# Tuning a minibinder against CheX, one side chain at a time

The binder covers a mostly helical surface of CheX, a CheY-P phosphatase from Bacillaceae. Methionines and phenylalanines form a hydrophobic patch there, with glutamates, a serine and an asparagine alongside.

Target sequence: MSDSMIITKLLNSAVQSIKTVIPLTFTIGEPKRLNGNVVEAHLGVLVGMTGDCKGQTILKGPTNTFSQLALAMFGMPVENEILISFTGELGNMIAGNLSTFASEQGVEMDITPPTVWEGNTTLHNIKTPIELTMNFEGAGEMSLIISVA

Starting design, a 65-residue minibinder: MKKIKPKDAKKEIAEIKKELIEKGVDPKNAESFMKFLVSAAILADKDPHALKLYHFFAKKIEALQ

Folding the sequences together gives this model.
């Protein structure tokens, strides 16, 4: 299976996963190849992928987007350390559902536990990052990044 | 609310959602709570973020009258 076909299937699976996990209306931009092998983020979560493909799924965005998502989803404020934990589990649920949808398209993979970061951070060795930028109604902007080695 | 063990996750889904709705949680929020609570309970032994989130939700649920 070509890298182009795998990436397309993963991107489609990622959109389906977001729709399943996050019950908010959102718009989604065109996929963009990011420059270099780096990703910059203020708050985000990385989940590794192994199996038929090797790489990462990344969610990132302003801290306020994650807090507004949690407020909309749970009907209560989620802040500080708990917001970090929410961000981790959001990444895990999105990557897990992505893996399920990808399996239905013939791409078998396992996911790793989430790695959450906070603060102005540059992640290195993120190979061929493809970014999908979403704008969630009432919550703001968040990006999903697919990287396949 | 009961602590959800990994082996019992599927059995607990409807019970947790029902309890949340009975305690006055909006059904849309109860669905999101249930999904995250079950996910966190399954991963708690492997992921300290899941453990923290699980305890946070459990405490909030206990505070409901």
């Amino acid at each position: 299976m070509s890298d182009s076909m795998i990436i397309t299937k993963l991107l489609n699976s990622a959109v389906q996963s977001i729709k399943t996990v996050i019950p908010l209306t959102f718009t989604i931009g065109e996929p963009k190849r990011l420059n270099g092998n780096v990703v910059e983020a203020h708050l985000g979560v990385l989940v590794g992928m192994t199996g038929d493909c090797k790489g990462q799924t990344i969610l990132k965005g302003p801290t306020n987007t994650f807090s507004q998502l949690a407020l909309a989803m749970f009907g209560m404020p989620v802040e500080n350390e708990i917001l970090i934990s929410f961000t981790g589990e959001l990444g895990n649920m999105i990557a897990g559902n992505l893996s399920t949808f990808a399996s239905e398209q013939g791409v078998e993979m396992d996911i790793t536990p989430p790695t959450v970061w906070e603060g102005n951070t540059t992640l290195h060795n993120i190979k061929t990052p493809i970014e999908l930028t979403m704008n969630f109604e009432g919550a703001g902007e968040m990006s999903l990044i697919i990287s396949v080695a | 609310m009961k602590k959800i063990k990994p082996k019992d996750a599927k059995k607990e889904i409807a019970e947790i959602k029902k309890e949340l709705i009975e305690k006055g949680v909006d059904p849309k929020n109860a669905e999101s709570f249930m999904k995250f609570l079950v996910s966190a309970a399954i991963l708690a032994d492997k992921d300290p973020h899941a453990l923290k989130l699980y305890h946070f939700f459990a405490k909030k649920i206990e505070a409901l009258q």

The binder meets this surface with its second and third helices. In helix 2, K28 and N29 hydrogen-bond to the target's backbone, F36 lies against the hydrophobic patch, and S39 hydrogen-bonds to target E89. Helix 3 brings L53, F56 and F57 to the interface, and D47 sits in the loop between the helices.

All structures and outcomes here are computed, so they are plausible predictions that no measurement has checked. Each variant makes one mutation in the best design so far and is compared with it.

## 1. K52→T

If K52→T is tested, it should come out level with the starting design. Lysine at this helix 3 position forms a salt bridge with target E81. Threonine gives up the charge and rests against target E81 and S85, while a few neighbouring contacts shift. The salt bridge seems either to contribute little or to be offset by the new packing. K52 stays.

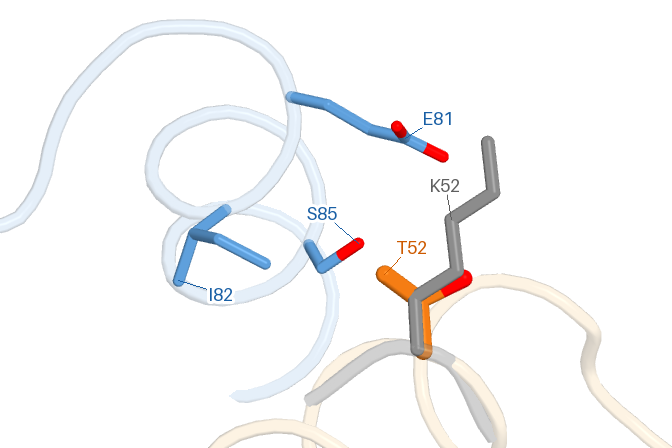
K52→T, with the old side chain in gray, the new one in orange, and target E81, I82 and S85 in blue. Each close-up shows one of several predicted models, with close polar atoms joined by dashes; only those that persist from model to model count as bonds in the text.

## 2. L43→Y

The binder is changed by L43→Y, with no net effect predicted for binding. Leucine, late in helix 2, touches target N92, and tyrosine does the same. Elsewhere, binder K28 loses its hydrogen bond to the backbone of target P23. The larger ring finds no new partner, which may be why it brings no benefit, and it is not kept.

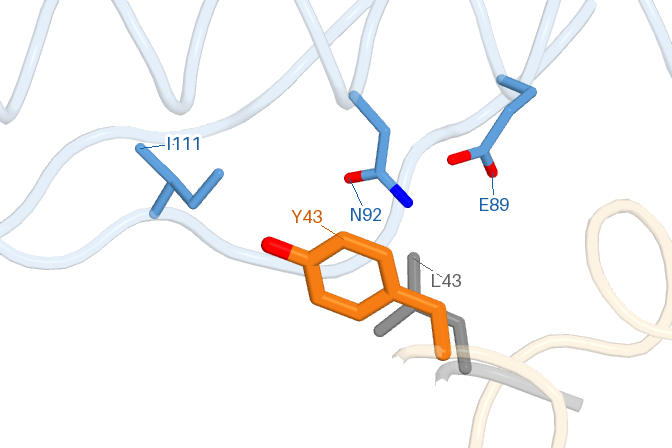
L43→Y beside target E89, N92 and I111.

## 3. F36→W

For F36→W, the model expects binding to fall sharply. This helix 2 phenylalanine sits among target V21, M73, F74, F86, E89, L90 and M93. With tryptophan, the binder can no longer be placed reliably on the target. Both residues are aromatic, so the likely problem is fitting the larger indole into a space that a phenyl ring already fills. F36 stays.

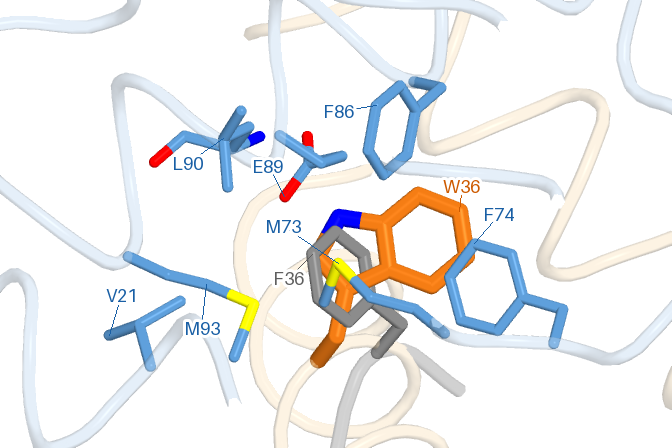
F36→W overlaid on the earlier design's pose, among target V21, M73, F74, F86, E89, L90 and M93.

## 4. A40→K

Predicted binding after A40→K is far weaker. The alanine, one helical turn beyond binder F36, only grazes target E89, and the lysine variant has no dependable bound arrangement. A positive charge near a glutamate can look attractive, but a salt bridge needs room and suitable geometry. The long side chain probably has neither here, and alanine is retained.

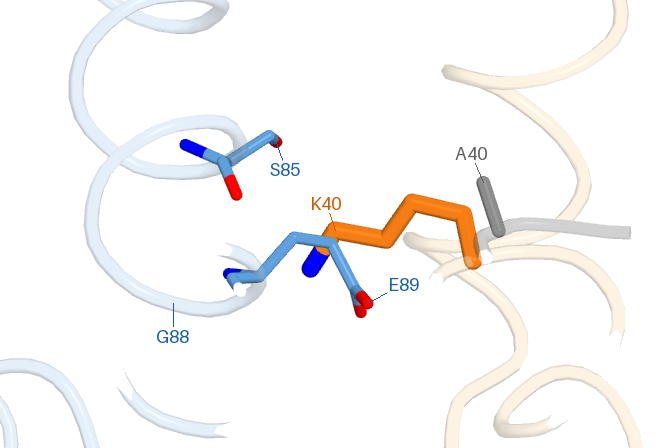
A40→K overlaid on the earlier design's pose, near target S85, G88 and E89.

## 5. N29→K

N29→K is predicted to make the binder hold the target less well. From early in helix 2, asparagine hydrogen-bonds to the backbone of target A72 and M73. Lysine lies along target M73, F74 and G75 without those bonds, and neighbouring binder K28 loses its hold on target P23. A flexible chain appears to be a poor substitute for a short, well-placed amide, so N29 remains.

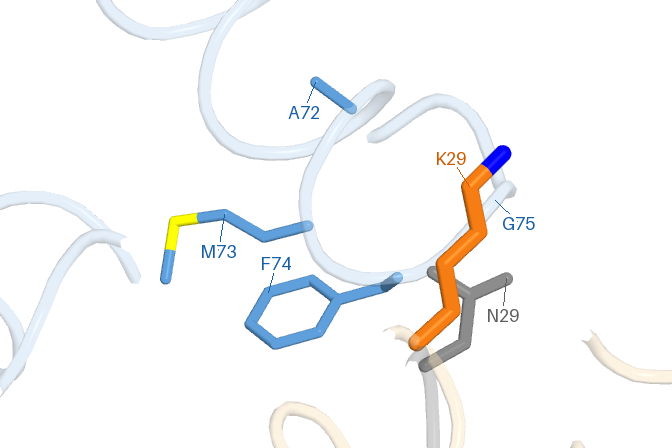
N29→K beside target A72, M73, F74 and G75.

## 6. L43→N

If L43→N is tested, it should come out far ahead of the best design so far. Where leucine leans on target N92, asparagine hydrogen-bonds to target E89, and binder S39 now also packs against that glutamate. A carboxylate partly covered by a binder loses access to water, so supplying another hydrogen-bond donor plausibly explains the gain. N43 is carried forward.

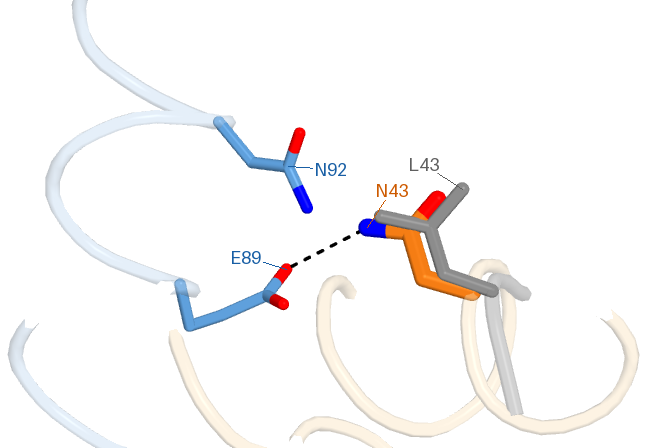
L43→N with target E89 and N92.

## 7. A50→D

The binder is changed by A50→D, and severe impairment of binding is predicted. Alanine, near the start of helix 3, makes only glancing contact with target E89. The aspartate variant yields no trustworthy complex to inspect. It would put a larger, negatively charged group beside the glutamate, so repulsion, crowding or both may be responsible. A50 stays.

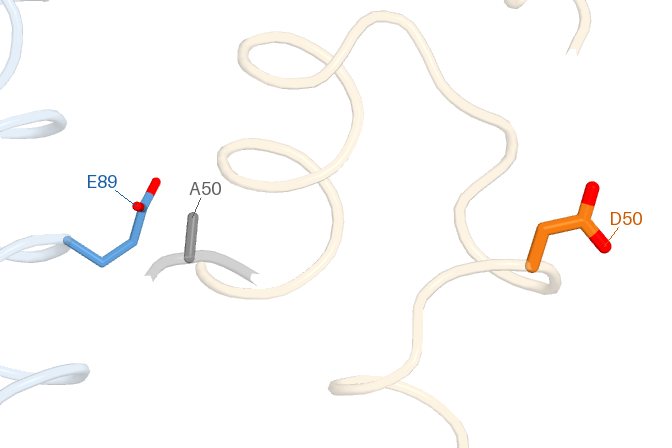
A50→D overlaid on the earlier design's pose, next to target E89.

## 8. F36→R

For F36→R, binding is expected to drop steeply. Arginine replaces the ring that rests on the target's hydrophobic patch, and no convincing binding mode remains. Although target E89 is nearby, most of the surroundings are nonpolar. Burying a charge there probably costs more than any pairing with the glutamate could repay, and the mutation is dropped.

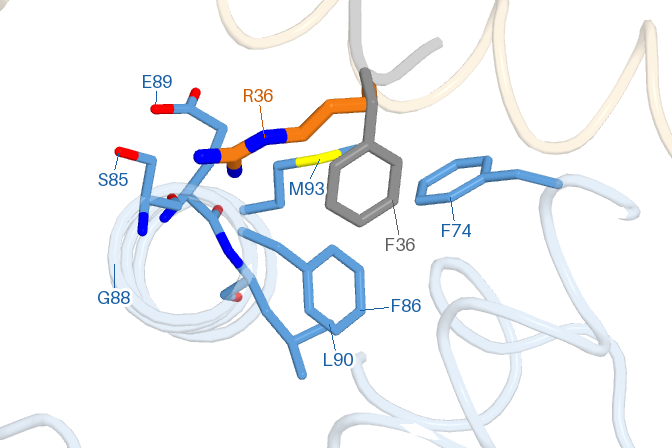
F36→R overlaid on the earlier design's pose, among target F74, S85, F86, G88, E89, L90 and M93.

## 9. F56→L

Modelled binding after F56→L is weaker. The helix 3 phenylalanine spans target M76 and I82, whereas leucine reaches only I82. The backbone hydrogen bond from binder H49 to target S85 also disappears. Leucine is still hydrophobic, which suggests that the ring's reach and breadth matter as well. F56 is kept.

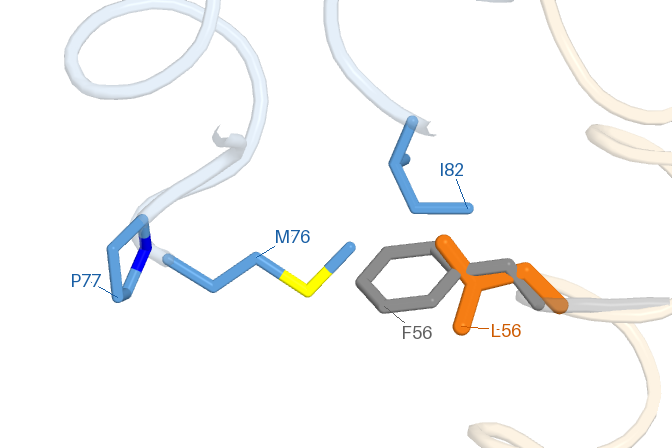
F56→L beside target M76, P77 and I82.

## 10. A40→N

A40→N makes the design bind the target far worse in the prediction. Alanine's light touch on target E89 gives way to a complex too uncertain to interpret. Asparagine helps at binder position 43, near the same glutamate, yet here it fares as badly as lysine. With a neutral and a charged replacement both failing, lack of space is the simplest inference. A40 remains.

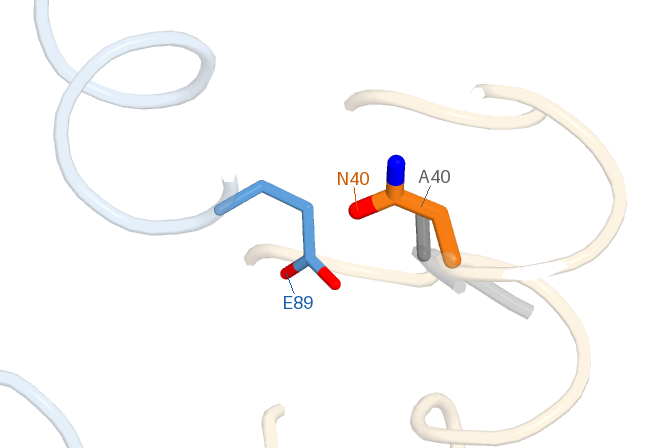
A40→N overlaid on the earlier design's pose, next to target E89.

## 11. N43→D

If N43→D is tested, it should finish far behind the best design so far. Asparagine donates a hydrogen bond to target E89, while the aspartate variant finds no reliable position on the target. The side chains have almost the same shape, so charge and hydrogen bonding are the likely causes: aspartate lacks the donor and would repel the glutamate. N43 stays.

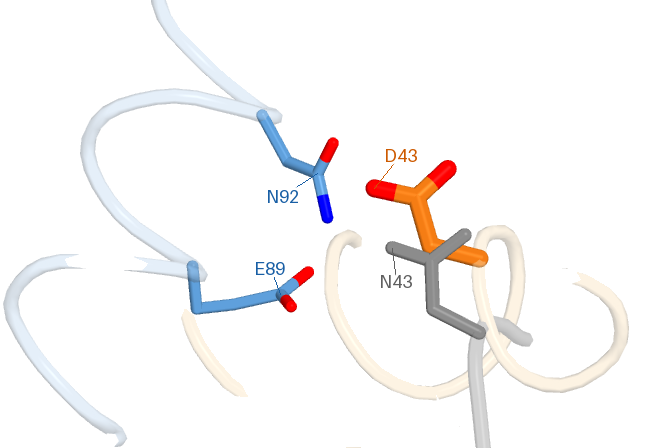
N43→D overlaid on the earlier design's pose, with target E89 and N92.

## 12. D47→H

The binder's loop is changed by D47→H, and the predicted result is impaired binding. Aspartate sits close to the like charge of target E89. Histidine removes that pairing and lies against target P114, so the contacts do not explain the loss. Aspartate may help shape the turn into helix 3, as it often does just before a helix. D47 is retained.

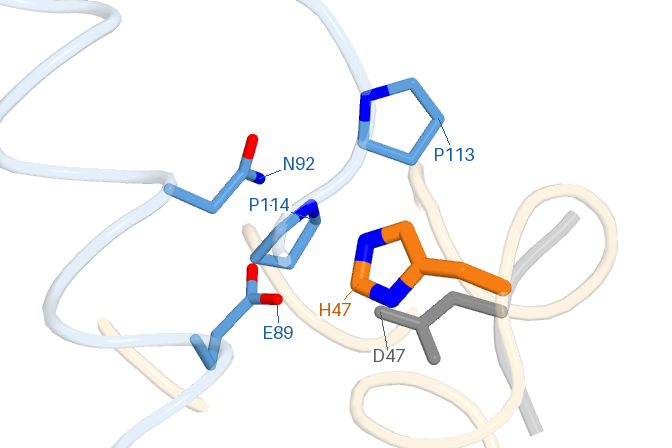
D47→H near target E89, N92, P113 and P114.

## 13. K28→Y

For K28→Y, the model expects binding to fall. Lysine, early in helix 2, rests on target P23 and hydrogen-bonds to its backbone. Tyrosine makes the same interactions, leaving no evident reason for the decline. Matching contacts do not guarantee matching outcomes, and K28 stays.

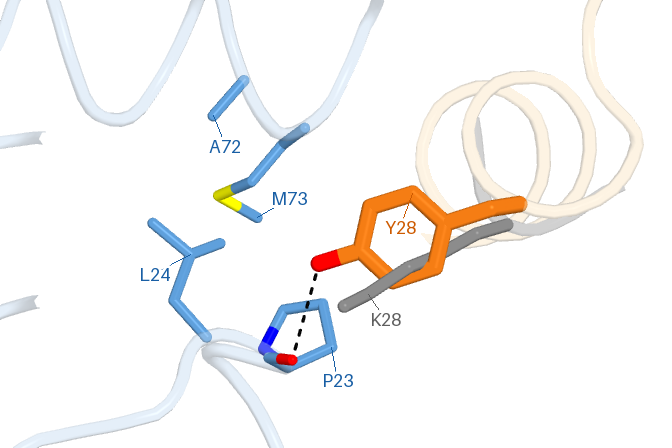
K28→Y with target P23, L24, A72 and M73.

## 14. F36→L

Computed binding after F36→L is weaker. Leucine keeps contact with target F74 and E89 but no longer reaches V21, M73, F86, L90 or M93. The penalty is milder than for tryptophan or arginine, consistent with a side chain that suits the site chemically but leaves it underfilled. Phenylalanine keeps its place.

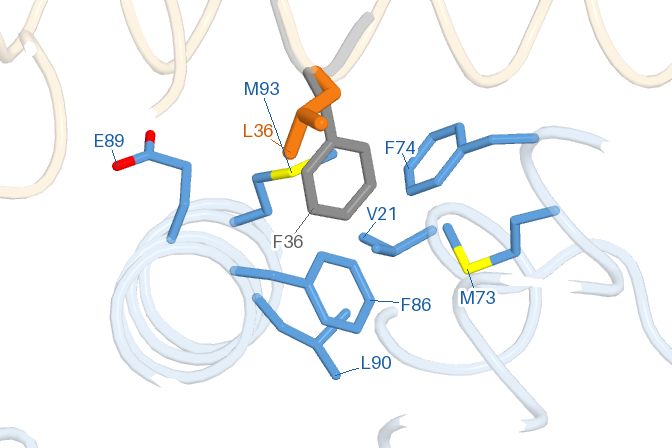
F36→L among target V21, M73, F74, F86, E89, L90 and M93.

## 15. L53→Q

L53→Q is expected to make the design bind much worse. Leucine in helix 3 fits against target S85, F86 and E89, and with glutamine the binder's placement becomes uncertain. Despite the polar neighbours, this appears to be a sheltered position, where an amide would give up water without finding suitable partners. L53 is kept.

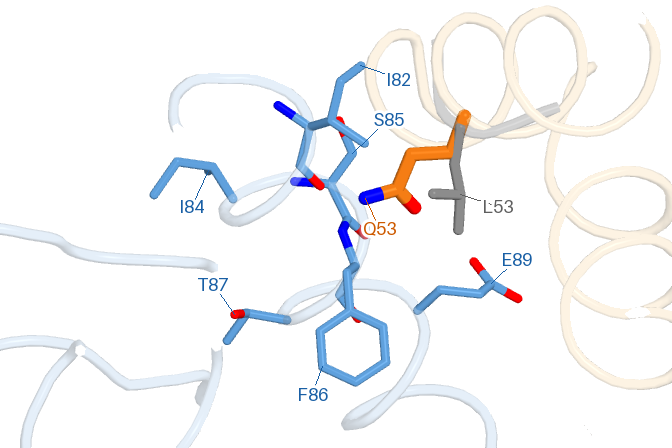
L53→Q overlaid on the earlier design's pose, near target I82, I84, S85, F86, T87 and E89.

## 16. F56→N

If F56→N is tested, it should trail the best design so far by a wide margin. Phenylalanine covers target M76 and I82, whereas the asparagine variant gives no credible bound structure. Leucine here is less damaging, which suggests that losing nonpolar character adds to the cost of losing size. F56 stays.

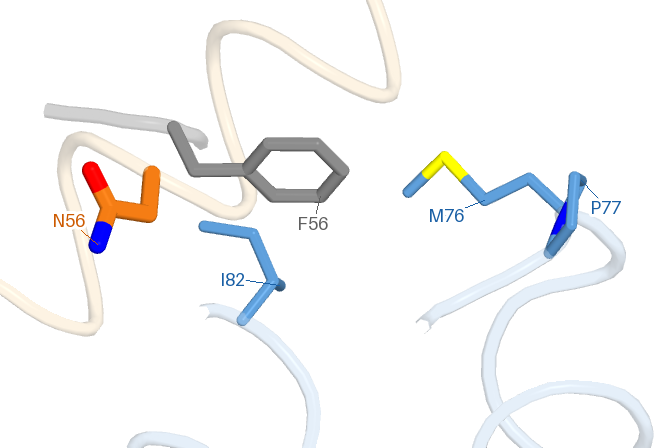
F56→N beside target M76, P77 and I82.

## 17. F33→I

The binder is changed by F33→I, and enhanced binding is predicted. Phenylalanine in helix 2 touches target M76, while isoleucine touches both F74 and M76. Binder F56 gains contact with target V78, although binder N29 and F57 lose packing against target M73 and M76, respectively. The compact, branched side chain may let the surfaces settle together more comfortably. I33 is carried forward with N43.

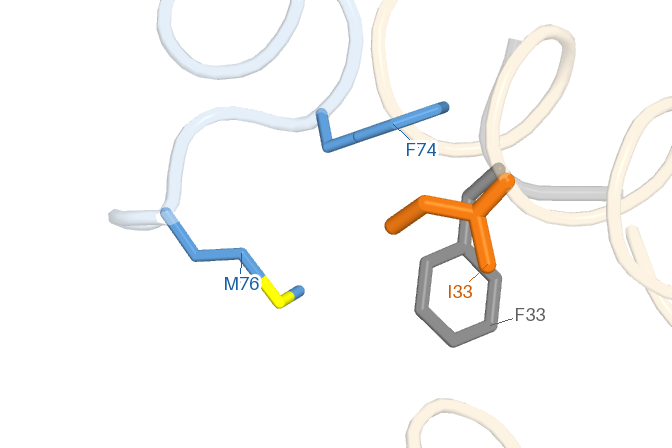
F33→I with target F74 and M76.

## 18. N43→D

For N43→D, now made in the design carrying I33, the model again expects binding to fall sharply. The amide that bonds to target E89 is replaced, and the complex once more cannot be modelled with confidence. The change at binder position 33 apparently cannot compensate for a negative charge facing the glutamate. N43 remains.

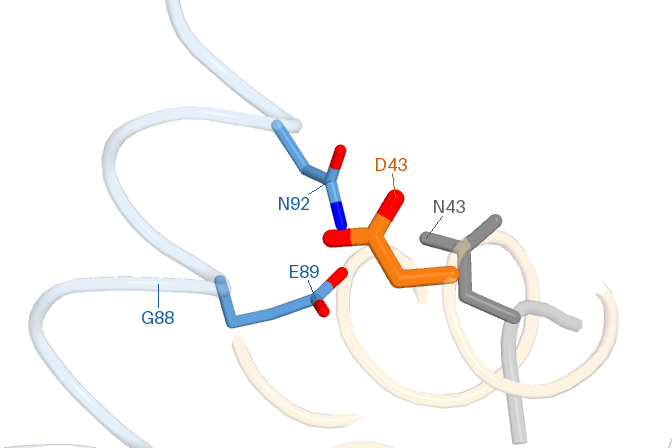
N43→D overlaid on the earlier design's pose, near target G88, E89 and N92.

## 19. M34→A

Predicted binding after M34→A is stronger. Neither methionine nor alanine at this helix 2 position makes lasting contact with the target, so the interface offers no direct explanation. Alanine favors helices and might steady the segment carrying binder I33 and F36, or ease packing within the binder. A34 is kept.

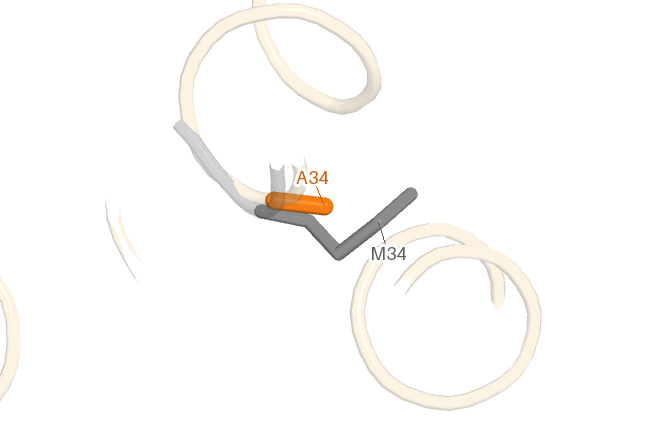
M34→A, with no target residue close enough to be drawn.

## What CheX wants from a binder

The best design overall combines F33→I, M34→A and L43→N. It has a confidently modelled interface and is predicted to bind far better than the start.

Final sequence: MKKIKPKDAKKEIAEIKKELIEKGVDPKNAESIAKFLVSAAINADKDPHALKLYHFFAKKIEALQ

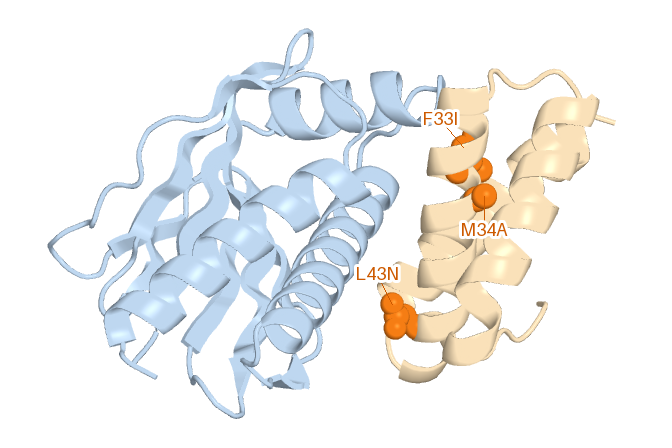
The whole final complex, with the target in pale blue, the binder in pale orange and the side chains that differ from the start as orange spheres.

The predictions favor closely fitted nonpolar side chains over the target's hydrophobic patch. Binder position 36 does best with phenylalanine, ahead of the smaller, larger and charged alternatives tried. Position 56 also favors phenylalanine, against target M76, V78 and I82, while position 53 prefers leucine to glutamine. Aromatic bulk is not needed everywhere: at position 33, beside target F74, isoleucine does better.

Around target E89, the predictions favor small neutral hydrogen-bond donors, with binder N43 joining S39, and alanine at positions 40 and 50. Earlier in helix 2, they favor keeping K28 and N29, which bond to the target's backbone. Binder D47 and A34 are also preferred, for reasons the contacts do not reveal, whereas the salt bridge from K52 appears replaceable.

The changes to avoid, on these predictions, are negative charge at binder positions 43 and 50, larger side chains at 40, and polar or charged replacements at 36, 53 and 56.